# Design review: a nanobody against UPF0102 protein Pan54_37990

The surface covered by the starting nanobody consisted of the end of a helix, the loop leaving it, and a neighboring loop and strand that carried two isoleucines. The target was UPF0102 protein Pan54_37990 from Planctomycetaceae. Every structure and binding outcome described here was computed, and nothing was measured.

Target sequence: MDLLRWLKQHFHPRLTTGQRGENEAARYLKHRGFKILHRNYKNTFGEIDLIAQDGSQLVFIEVRTRSAEKQGHPAETIGLVKQRKISRTALGYLKYHNPAGLSARFDVVTILWNENAGIDKIDYFPNAFLVTE

Starting nanobody (VHH, 117 residues): EVQLVESGGGLVQPGGSLRLSCVGSGRTFSSYSVGWYRQAPGQEPEFLARIFDDGSIRYADSVKGRFTISRDLAKSTVYLQMDYLKPEDTAVYYCNAFRPFSSDDAWGQGTQVTVSS

Co-folded model of the target and the binder:
């Protein structure tokens, strides 16, 4: 086994369903013209899966992955507690990372995952919820 | 395995128009979305427009109202109609074919568009 092949096997373990979903969501958004700014951003308030720029807007993206046997809910089923965490995390990001004062929005990408066939479907929900405090 | 060939570039005066073509080959071309990008010297590629397999369309704000993407499935061709061209539109234009959940991103070789008097 050559060194390059060993390195690829050693440093590219099987990704979790969530990691594959986030990678595919980012690729999907790039093809829609988004510029990905941050992945897995964390601060004291919580986490945001993807932060992107869509033209003149900042976009905070929640990526939801579900299995084929377990139907996911539409973006509107993100609970208020989680919406508040995402909103507070986003406000923290804006304080330090938005000197241009771009407007912002919250989007959801859902990934339907089939364990045998891989990712089956991707759905995109712009403006999935409003800032909640 | 999808291959793309762009054509239709050239020299045009400001305010003029060009139509770019992106001809695809391969058994599954109709299942791909096709987008147009451009790259000016010293800059990163810029997204312009994409037509998805369901026929929906997205434009970058910088070209909305001036550029129109369309497709002819029978000819396996996607077009970019560019109107009211400006010197700032000077770039190499590339088409891209993308299908979610595959590694088969395809890029054409590019076609030069030059807008100058």
């Amino acid at each position: 086994m050559d060194l390059l092949r060993w390195l690829k096997q050693h440093f590219h373990p099987r990704l979790t369903t969530g990691q594959r979903g986030e990678n595919e969501a980012a690729r999907y958004l790039k093809h829609r013209g988004f510029k990905i700014l941050h992945r897995n951003y964390k601060n004291t308030f919580g986490e945001i899966d993807l932060i992107a720029q869509d033209g003149s807007q900042l976009v905070f993206i929640e990526v939801r992955t579900r299995s084929a046997e377990k139907q996911g809910h539409p973006a509107e089923t993100i609970g208020l507690v989680k919406q508040r965490k995402i909103s507070r995390t986003a406000l923290g990001y804006l304080k330090y990372h938005n000197p241009a004062g771009l407007s912002a929005r919250f989007d959801v990408v859902t990934i339907l995952w089939n364990e045998n066939a891989g990712i089956d479907k991707i759905d995109y929900f712009p403006n999935a919820f409003l800032v909640t405090e | 395995e999808v291959q793309l060939v762009e054509s239709g570039g050239g020299l045009v005066q400001p305010g003029g128009s060009l139509r770019l073509s992106c001809v695809g080959s391969g058994r599954t071309f109709s299942s791909y979305s096709v987008g147009w990008y451009r790259q000016a010297p010293g800059q990163e590629p810029e997204f312009l427009a994409r037509i998805f397999d369901d026929g929906s369309i997205r434009y970058a704000d910088s070209v909305k109202g001036r550029f129109t993407i369309s497709r002819d499935l029978a000819k396996s061709t996607v077009y970019l109609q560019m109107d009211y061209l400006k010197p700032e539109d000077t770039a190499v234009y590339y088409c891209n074919a993308f299908r979610p959940f595959s590694s088969d991103d395809a890029w054409g070789q590019g076609t030069q568009v030059t807008v100058s008097s």

Residues were numbered sequentially along each chain, without an antibody numbering scheme.

At the start, the binder's framework Phe47 and CDR2 residues Arg50, Phe52 and Arg58 gathered around target His31, Arg32 and Gly33 at the helix end. In CDR3, Phe98 lay against target Arg27, Tyr28 and His31, while Asp105 made a salt bridge to target Arg27 and a hydrogen bond to His31. Binder Pro100 and Phe101 reached the target segment from Ile119 to Ile122.

## Step 1: p.Arg50Ser

In the predictions, p.Arg50Ser in CDR2 appeared beneficial to binding. The arginine had rested against target His31 and hydrogen-bonded to its backbone. Serine gave up the packing but kept the bond, suggesting that a compact donor fitted the helix end more comfortably. Elsewhere, binder Glu44 gained a salt bridge to target Lys35, and binder Arg58 no longer held its charge close to target Arg32, although binder Phe98 lost contact with target Arg27 and Tyr28. This variant became the parent, the best design so far and the base for the next swap.

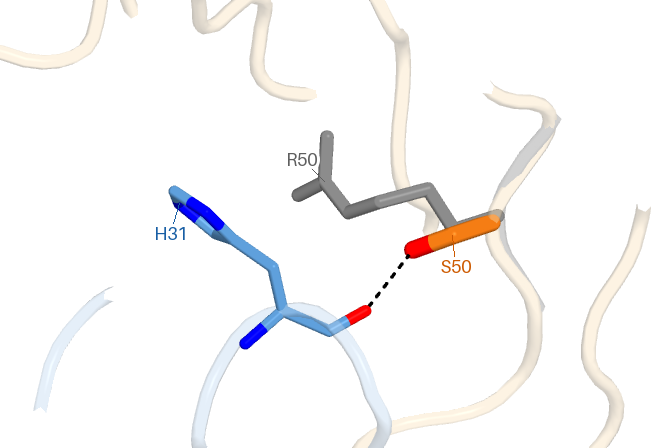
The p.Arg50Ser swap beside target His31, with the old binder laid onto the new pose, the old side chain gray, the new one orange and the target blue. Only one of the repeated predictions is pictured each time, with dashes for its possible hydrogen bonds; the text counts only contacts that most of the models share.

## Step 2: p.Ser103Pro

The CDR3 swap p.Ser103Pro was evaluated for its effect on binding, and the computed call was neutral. Neither residue made a lasting contact with the target, and the loop apparently tolerated proline's restricted backbone. The parent was retained.

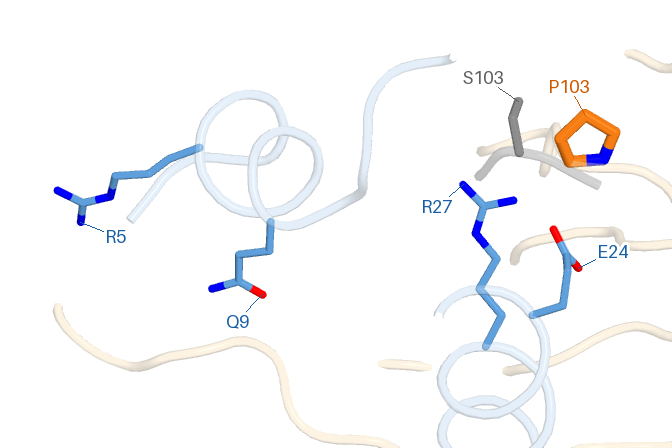
The p.Ser103Pro swap with target Arg5, Gln9, Glu24 and Arg27.

## Step 3: p.Arg58Glu

Compared with the parent, p.Arg58Glu in CDR2 was predicted to reduce affinity sharply. Arginine had formed a salt bridge with target Asp54, lain against target Arg32 and hydrogen-bonded to that residue's backbone. The variant could not be placed reliably on the target. Glutamate could not donate that hydrogen bond and may have been repelled by Asp54. The swap was dropped.

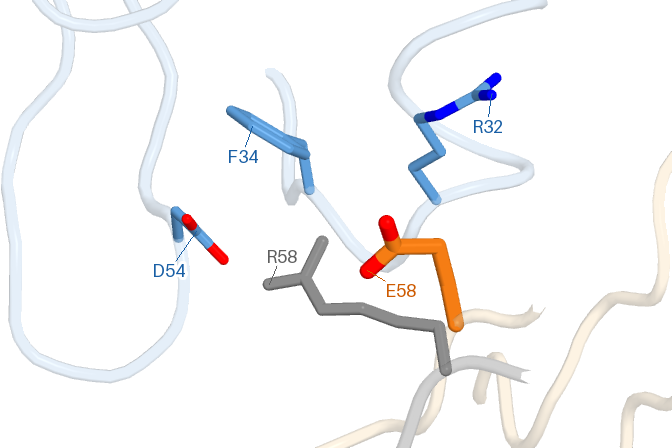
The p.Arg58Glu swap with target Arg32, Phe34 and Asp54.

## Step 4: p.Arg58Pro

With p.Arg58Pro introduced, the binder's predicted affinity rose. Proline still touched target Arg32, but the backbone hydrogen bond and the salt bridge to target Asp54 were gone, as was the bridge from binder Glu44 to target Lys35. In exchange, binder Tyr37 hydrogen-bonded to target His31, binder Phe47 settled against the same histidine, and binder Phe52 reached target Tyr28. The small, rigid ring may have let these aromatics seat more closely on the helix. This became the parent.

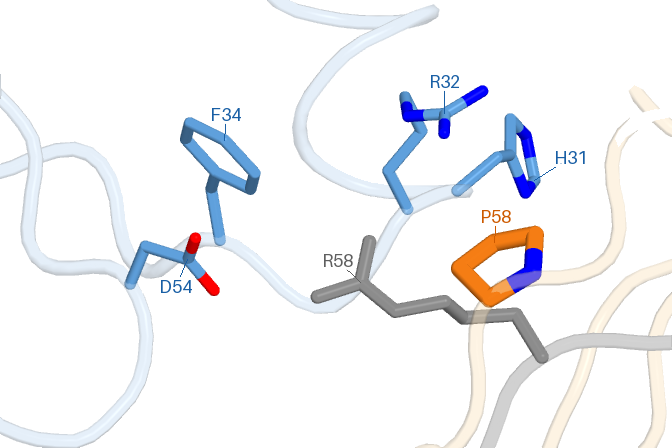
The p.Arg58Pro swap with target His31, Arg32, Phe34 and Asp54.

## Step 5: p.Phe98Trp

The CDR3 swap p.Phe98Trp was neutral for modelled binding. Both rings lay against target His31, so there seemed to be room for a larger aromatic. Binder Pro100 picked up target Ile119, binder Phe101 reached target Arg20, and the backbone of binder Ser102 bonded to target Arg27, all without a net benefit. The parent kept phenylalanine.

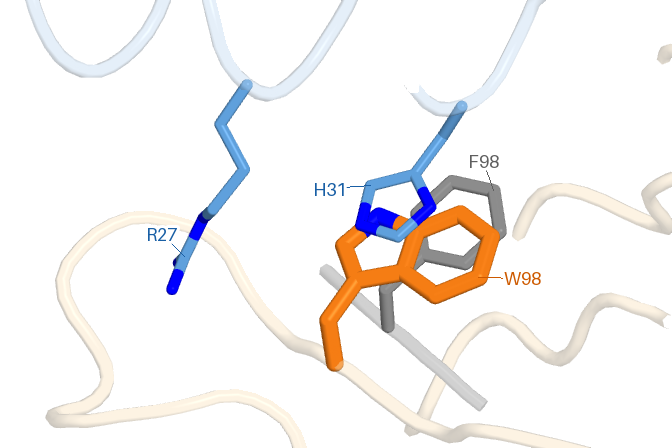
The p.Phe98Trp swap with target Arg27 and His31.

## Step 6: p.Phe101Val

Judged against the parent, the p.Phe101Val variant's predicted hold on the target was neither firmer nor looser. In the parent, this CDR3 phenylalanine touched target Ile119 and Asp120. Valine reached only Ile119, while the backbone of binder Ser102 gained a hydrogen bond to target Arg27. The large ring appeared dispensable, but the swap was not carried forward.

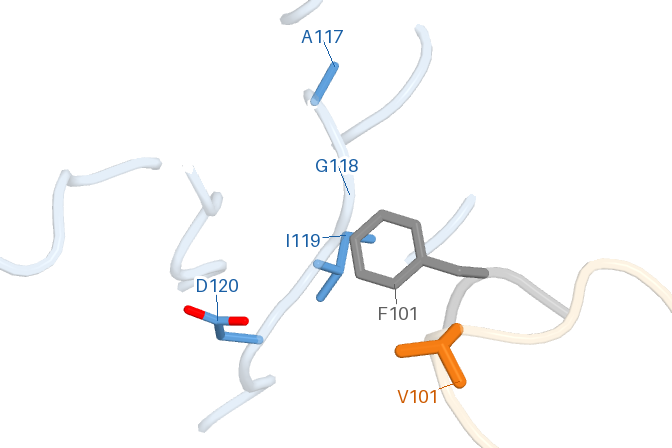
The p.Phe101Val swap with target Ala117, Gly118, Ile119 and Asp120.

## Step 7: p.Pro100Leu

The CDR3 swap p.Pro100Leu appeared inconsequential for computed binding. Leucine kept proline's contact with target Ile122 and extended to target Tyr28. Any benefit from the added nonpolar surface may have been offset by a more flexible loop. Proline stayed.

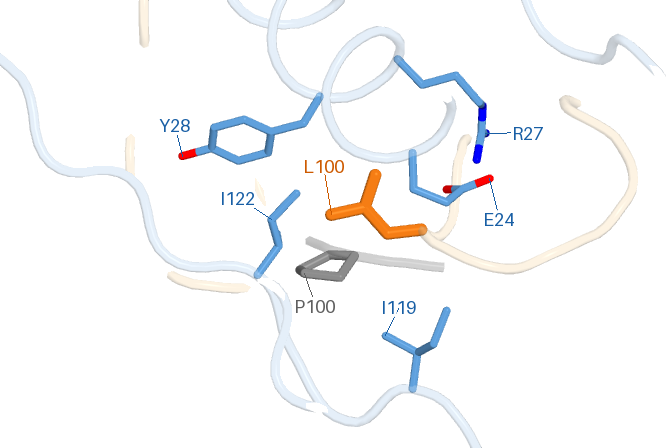
The p.Pro100Leu swap with target Glu24, Arg27, Tyr28, Ile119 and Ile122.

## Step 8: p.Phe98Leu

When p.Phe98Leu in CDR3 was evaluated for its effect on binding, the prediction was strongly unfavorable. Phenylalanine had rested on target His31, and with leucine no dependable bound arrangement emerged. Since tryptophan had been tolerated, the site probably needed a flat aromatic face, which leucine lacked despite being hydrophobic. The parent was unchanged.

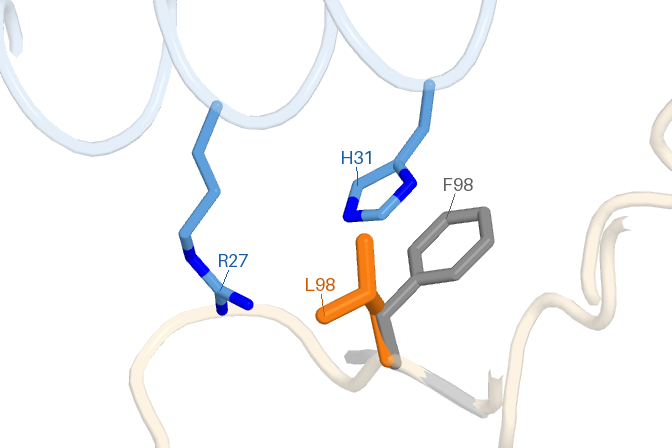
The p.Phe98Leu variant laid onto the parent's pose, with target Arg27 and His31.

## Step 9: p.Phe101Gln

Relative to the parent, p.Phe101Gln in CDR3 was predicted to enhance affinity. Glutamine traded the ring's packing against target Ile119 and Asp120 for a hydrogen bond to the Asp120 backbone. Binder Pro100 also gained contact with target Ile119, and the backbone of binder Ser102 bonded to target Arg27. Both of those gains had accompanied the neutral swap in step 5, so glutamine's own bond, which neither a phenylalanine nor a valine side chain could make, was the likelier explanation. This became the parent.

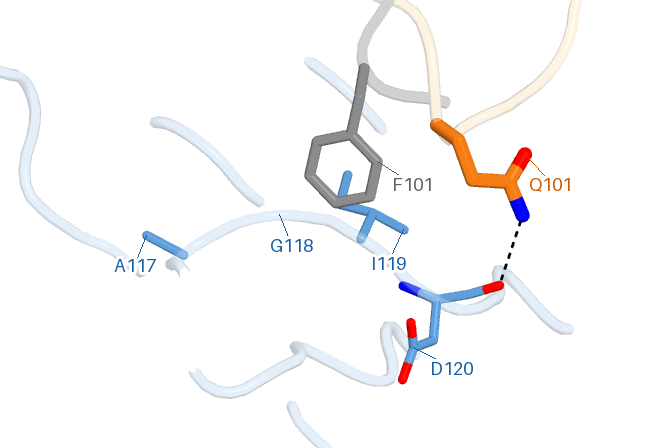
The p.Phe101Gln swap with target Ala117, Gly118, Ile119 and Asp120.

## Step 10: p.Pro58Arg

With p.Pro58Arg restoring the original CDR2 residue, predicted affinity fell. Arginine kept contact with target Arg32 and recovered both the hydrogen bond to its backbone and the salt bridge to target Asp54. However, binder Tyr37 and Ser56 lost their hydrogen bonds to target His31 and Arg32, respectively, and binder Phe52 left target Tyr28. As in step 4, the neighbors' contacts seemed to be worth more than arginine's own. Proline was retained.

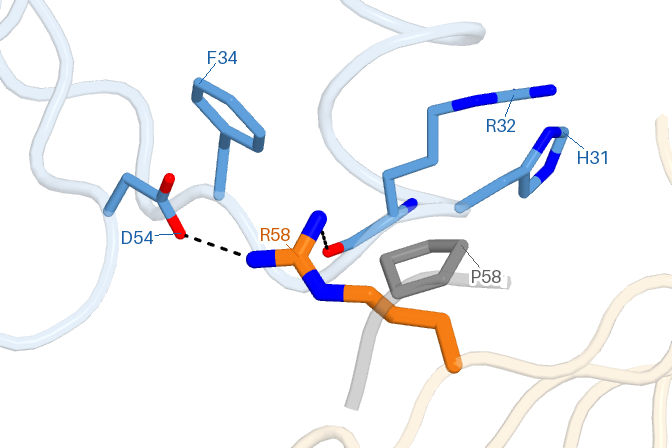
The p.Pro58Arg swap with target His31, Arg32, Phe34 and Asp54.

## Step 11: p.Pro58Lys

The swap p.Pro58Lys was unfavorable for modelled binding. Like proline, lysine lay against target Arg32, but the binder lost the same Tyr37, Phe52 and Ser56 contacts as with arginine. Its Tyr37 bonded to the backbone of target Lys30 instead. That two long, positive side chains caused the same losses supported the idea that proline helped its neighbors settle. The parent stood.

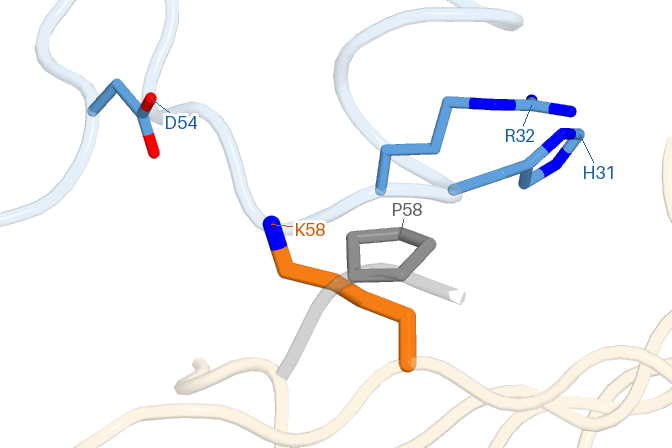
The p.Pro58Lys swap with target His31, Arg32 and Asp54.

## Step 12: p.Ser50Ile

Judged against the parent, the p.Ser50Ile variant's hold was predicted to be far looser. The CDR2 serine had hydrogen-bonded to the backbone of target His31, whereas the variant had no trustworthy placement. Size alone was an unlikely cause, because the larger arginine had been accommodated while making that bond. Isoleucine offered no side-chain donor, and its branching near the backbone may have crowded the helix end. Serine stayed.

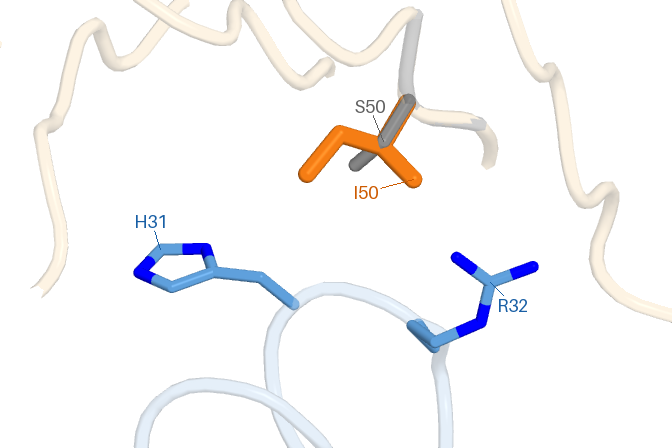
The p.Ser50Ile variant laid onto the parent's pose, with target His31 and Arg32.

## Step 13: p.Phe98Gly

The swap p.Phe98Gly appeared highly detrimental to predicted binding. Glycine removed the ring that had met target His31, and the binder's position became uncertain. A gap at the interface and a more mobile CDR3 were both plausible causes. The swap was discarded.

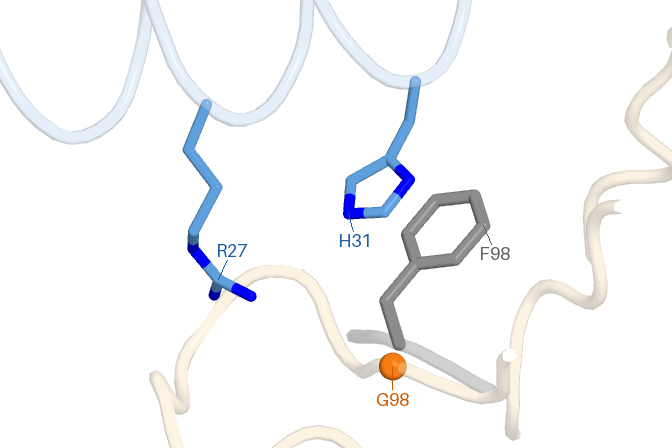
The p.Phe98Gly variant laid onto the parent's pose, with target Arg27 and His31.

## Step 14: p.Asn96Thr

The swap p.Asn96Thr, at the base of CDR3, was evaluated for its effect on binding, and the computed call was favorable. Both residues only grazed target His31, so their direct contacts did not explain the result. Binder Tyr37, however, gained packing against that histidine and a hydrogen bond to the backbone of target Lys30. Threonine, which suits β-strands, may have acted indirectly by adjusting the surface around the tyrosine. This became the parent.

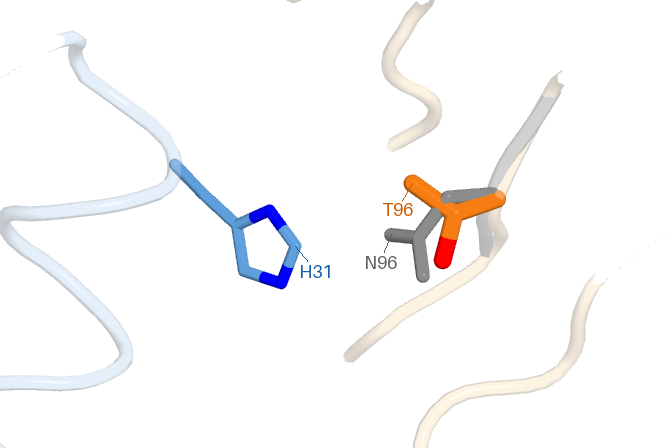
The p.Asn96Thr swap with target His31, the old binder laid onto the new pose.

## Step 15: p.Pro100Ala

Compared with the parent, p.Pro100Ala in CDR3 was predicted to preserve affinity. Alanine kept the contact with target Ile122 and exchanged target Ile119 for Lys121. Together with the leucine result, this suggested that nonpolar residues of several sizes could serve here. The parent kept proline.

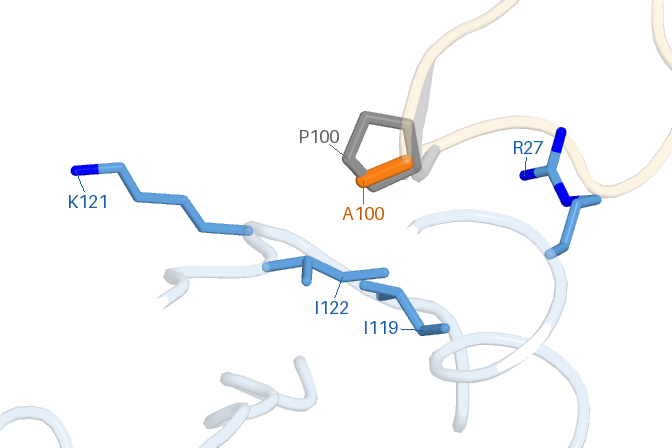
The p.Pro100Ala swap with target Arg27, Ile119, Lys121 and Ile122.

## Step 16: p.Asp105Arg

With p.Asp105Arg introduced in CDR3, predicted affinity fell steeply. Aspartate had formed a salt bridge with target Arg27 and a hydrogen bond with target His31. The variant yielded no reliable complex, probably because the reversal broke that pairing and put a bulky positive group beside Arg27. Aspartate was retained.

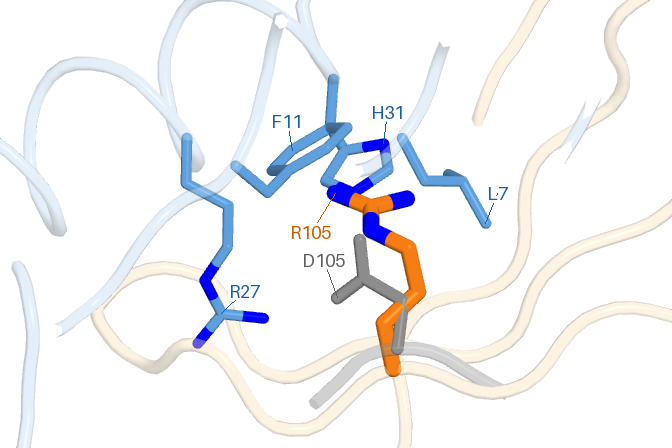
The p.Asp105Arg variant laid onto the parent's pose, with target Leu7, Phe11, Arg27 and His31.

## Step 17: p.Phe98Ile

The swap p.Phe98Ile was strongly unfavorable for modelled binding. Without the ring against target His31, the binder again could not be placed with any certainty. Isoleucine behaved like leucine and glycine, reinforcing the inference that this position needed an aromatic. The parent was kept.

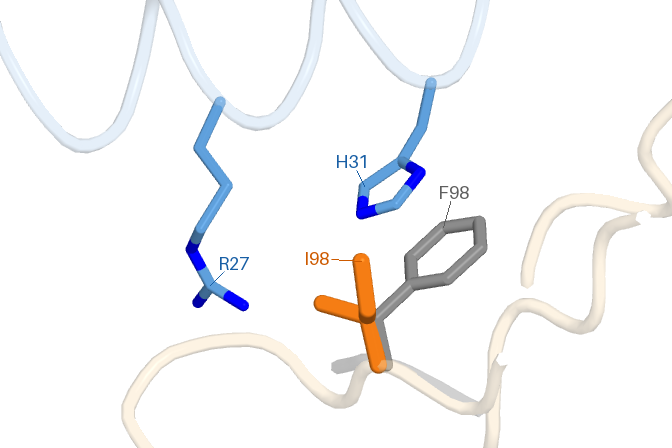
The p.Phe98Ile variant laid onto the parent's pose, with target Arg27 and His31.

## The resulting design

The best design carried p.Arg50Ser, p.Arg58Pro, p.Asn96Thr and p.Phe101Gln. It was predicted to bind far better than the starting nanobody, and its interface was modelled with confidence.

Final sequence: EVQLVESGGGLVQPGGSLRLSCVGSGRTFSSYSVGWYRQAPGQEPEFLASIFDDGSIPYADSVKGRFTISRDLAKSTVYLQMDYLKPEDTAVYYCTAFRPQSSDDAWGQGTQVTVSS

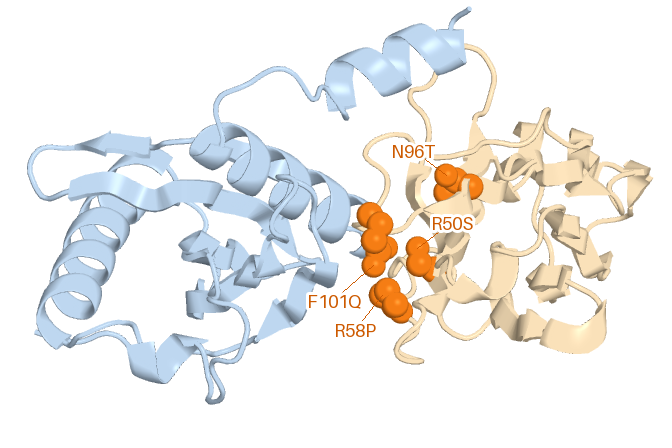
The whole final complex, with the target pale blue, the binder pale orange and the side chains that differ from the start as orange spheres.

## What this target wants from a binder

The predictions favored a binder that surrounded target His31. That meant an aromatic at binder position 98 (Phe or Trp), a small hydrogen-bond donor at 50 (Ser), and an acid at 105 (Asp) that also paired with target Arg27. Framework Tyr37 and Phe47 completed the enclosure, though neither was varied, and threonine at binder position 96 seemed to help indirectly.

Beside target Arg32, the predictions preferred a compact proline at binder position 58, even at the cost of a salt bridge. Along the target's Ile119 to Ile122 segment, they favored glutamine at binder position 101 for its bond to the target backbone. Binder position 100 accepted Pro, Leu or Ala, and 103 accepted Ser or Pro.

The binder changes to avoid, given their large predicted losses, were a nonaromatic residue at 98, isoleucine at 50, glutamate at 58 and arginine at 105. Long, positive side chains at 58 carried a smaller but clear predicted cost relative to proline.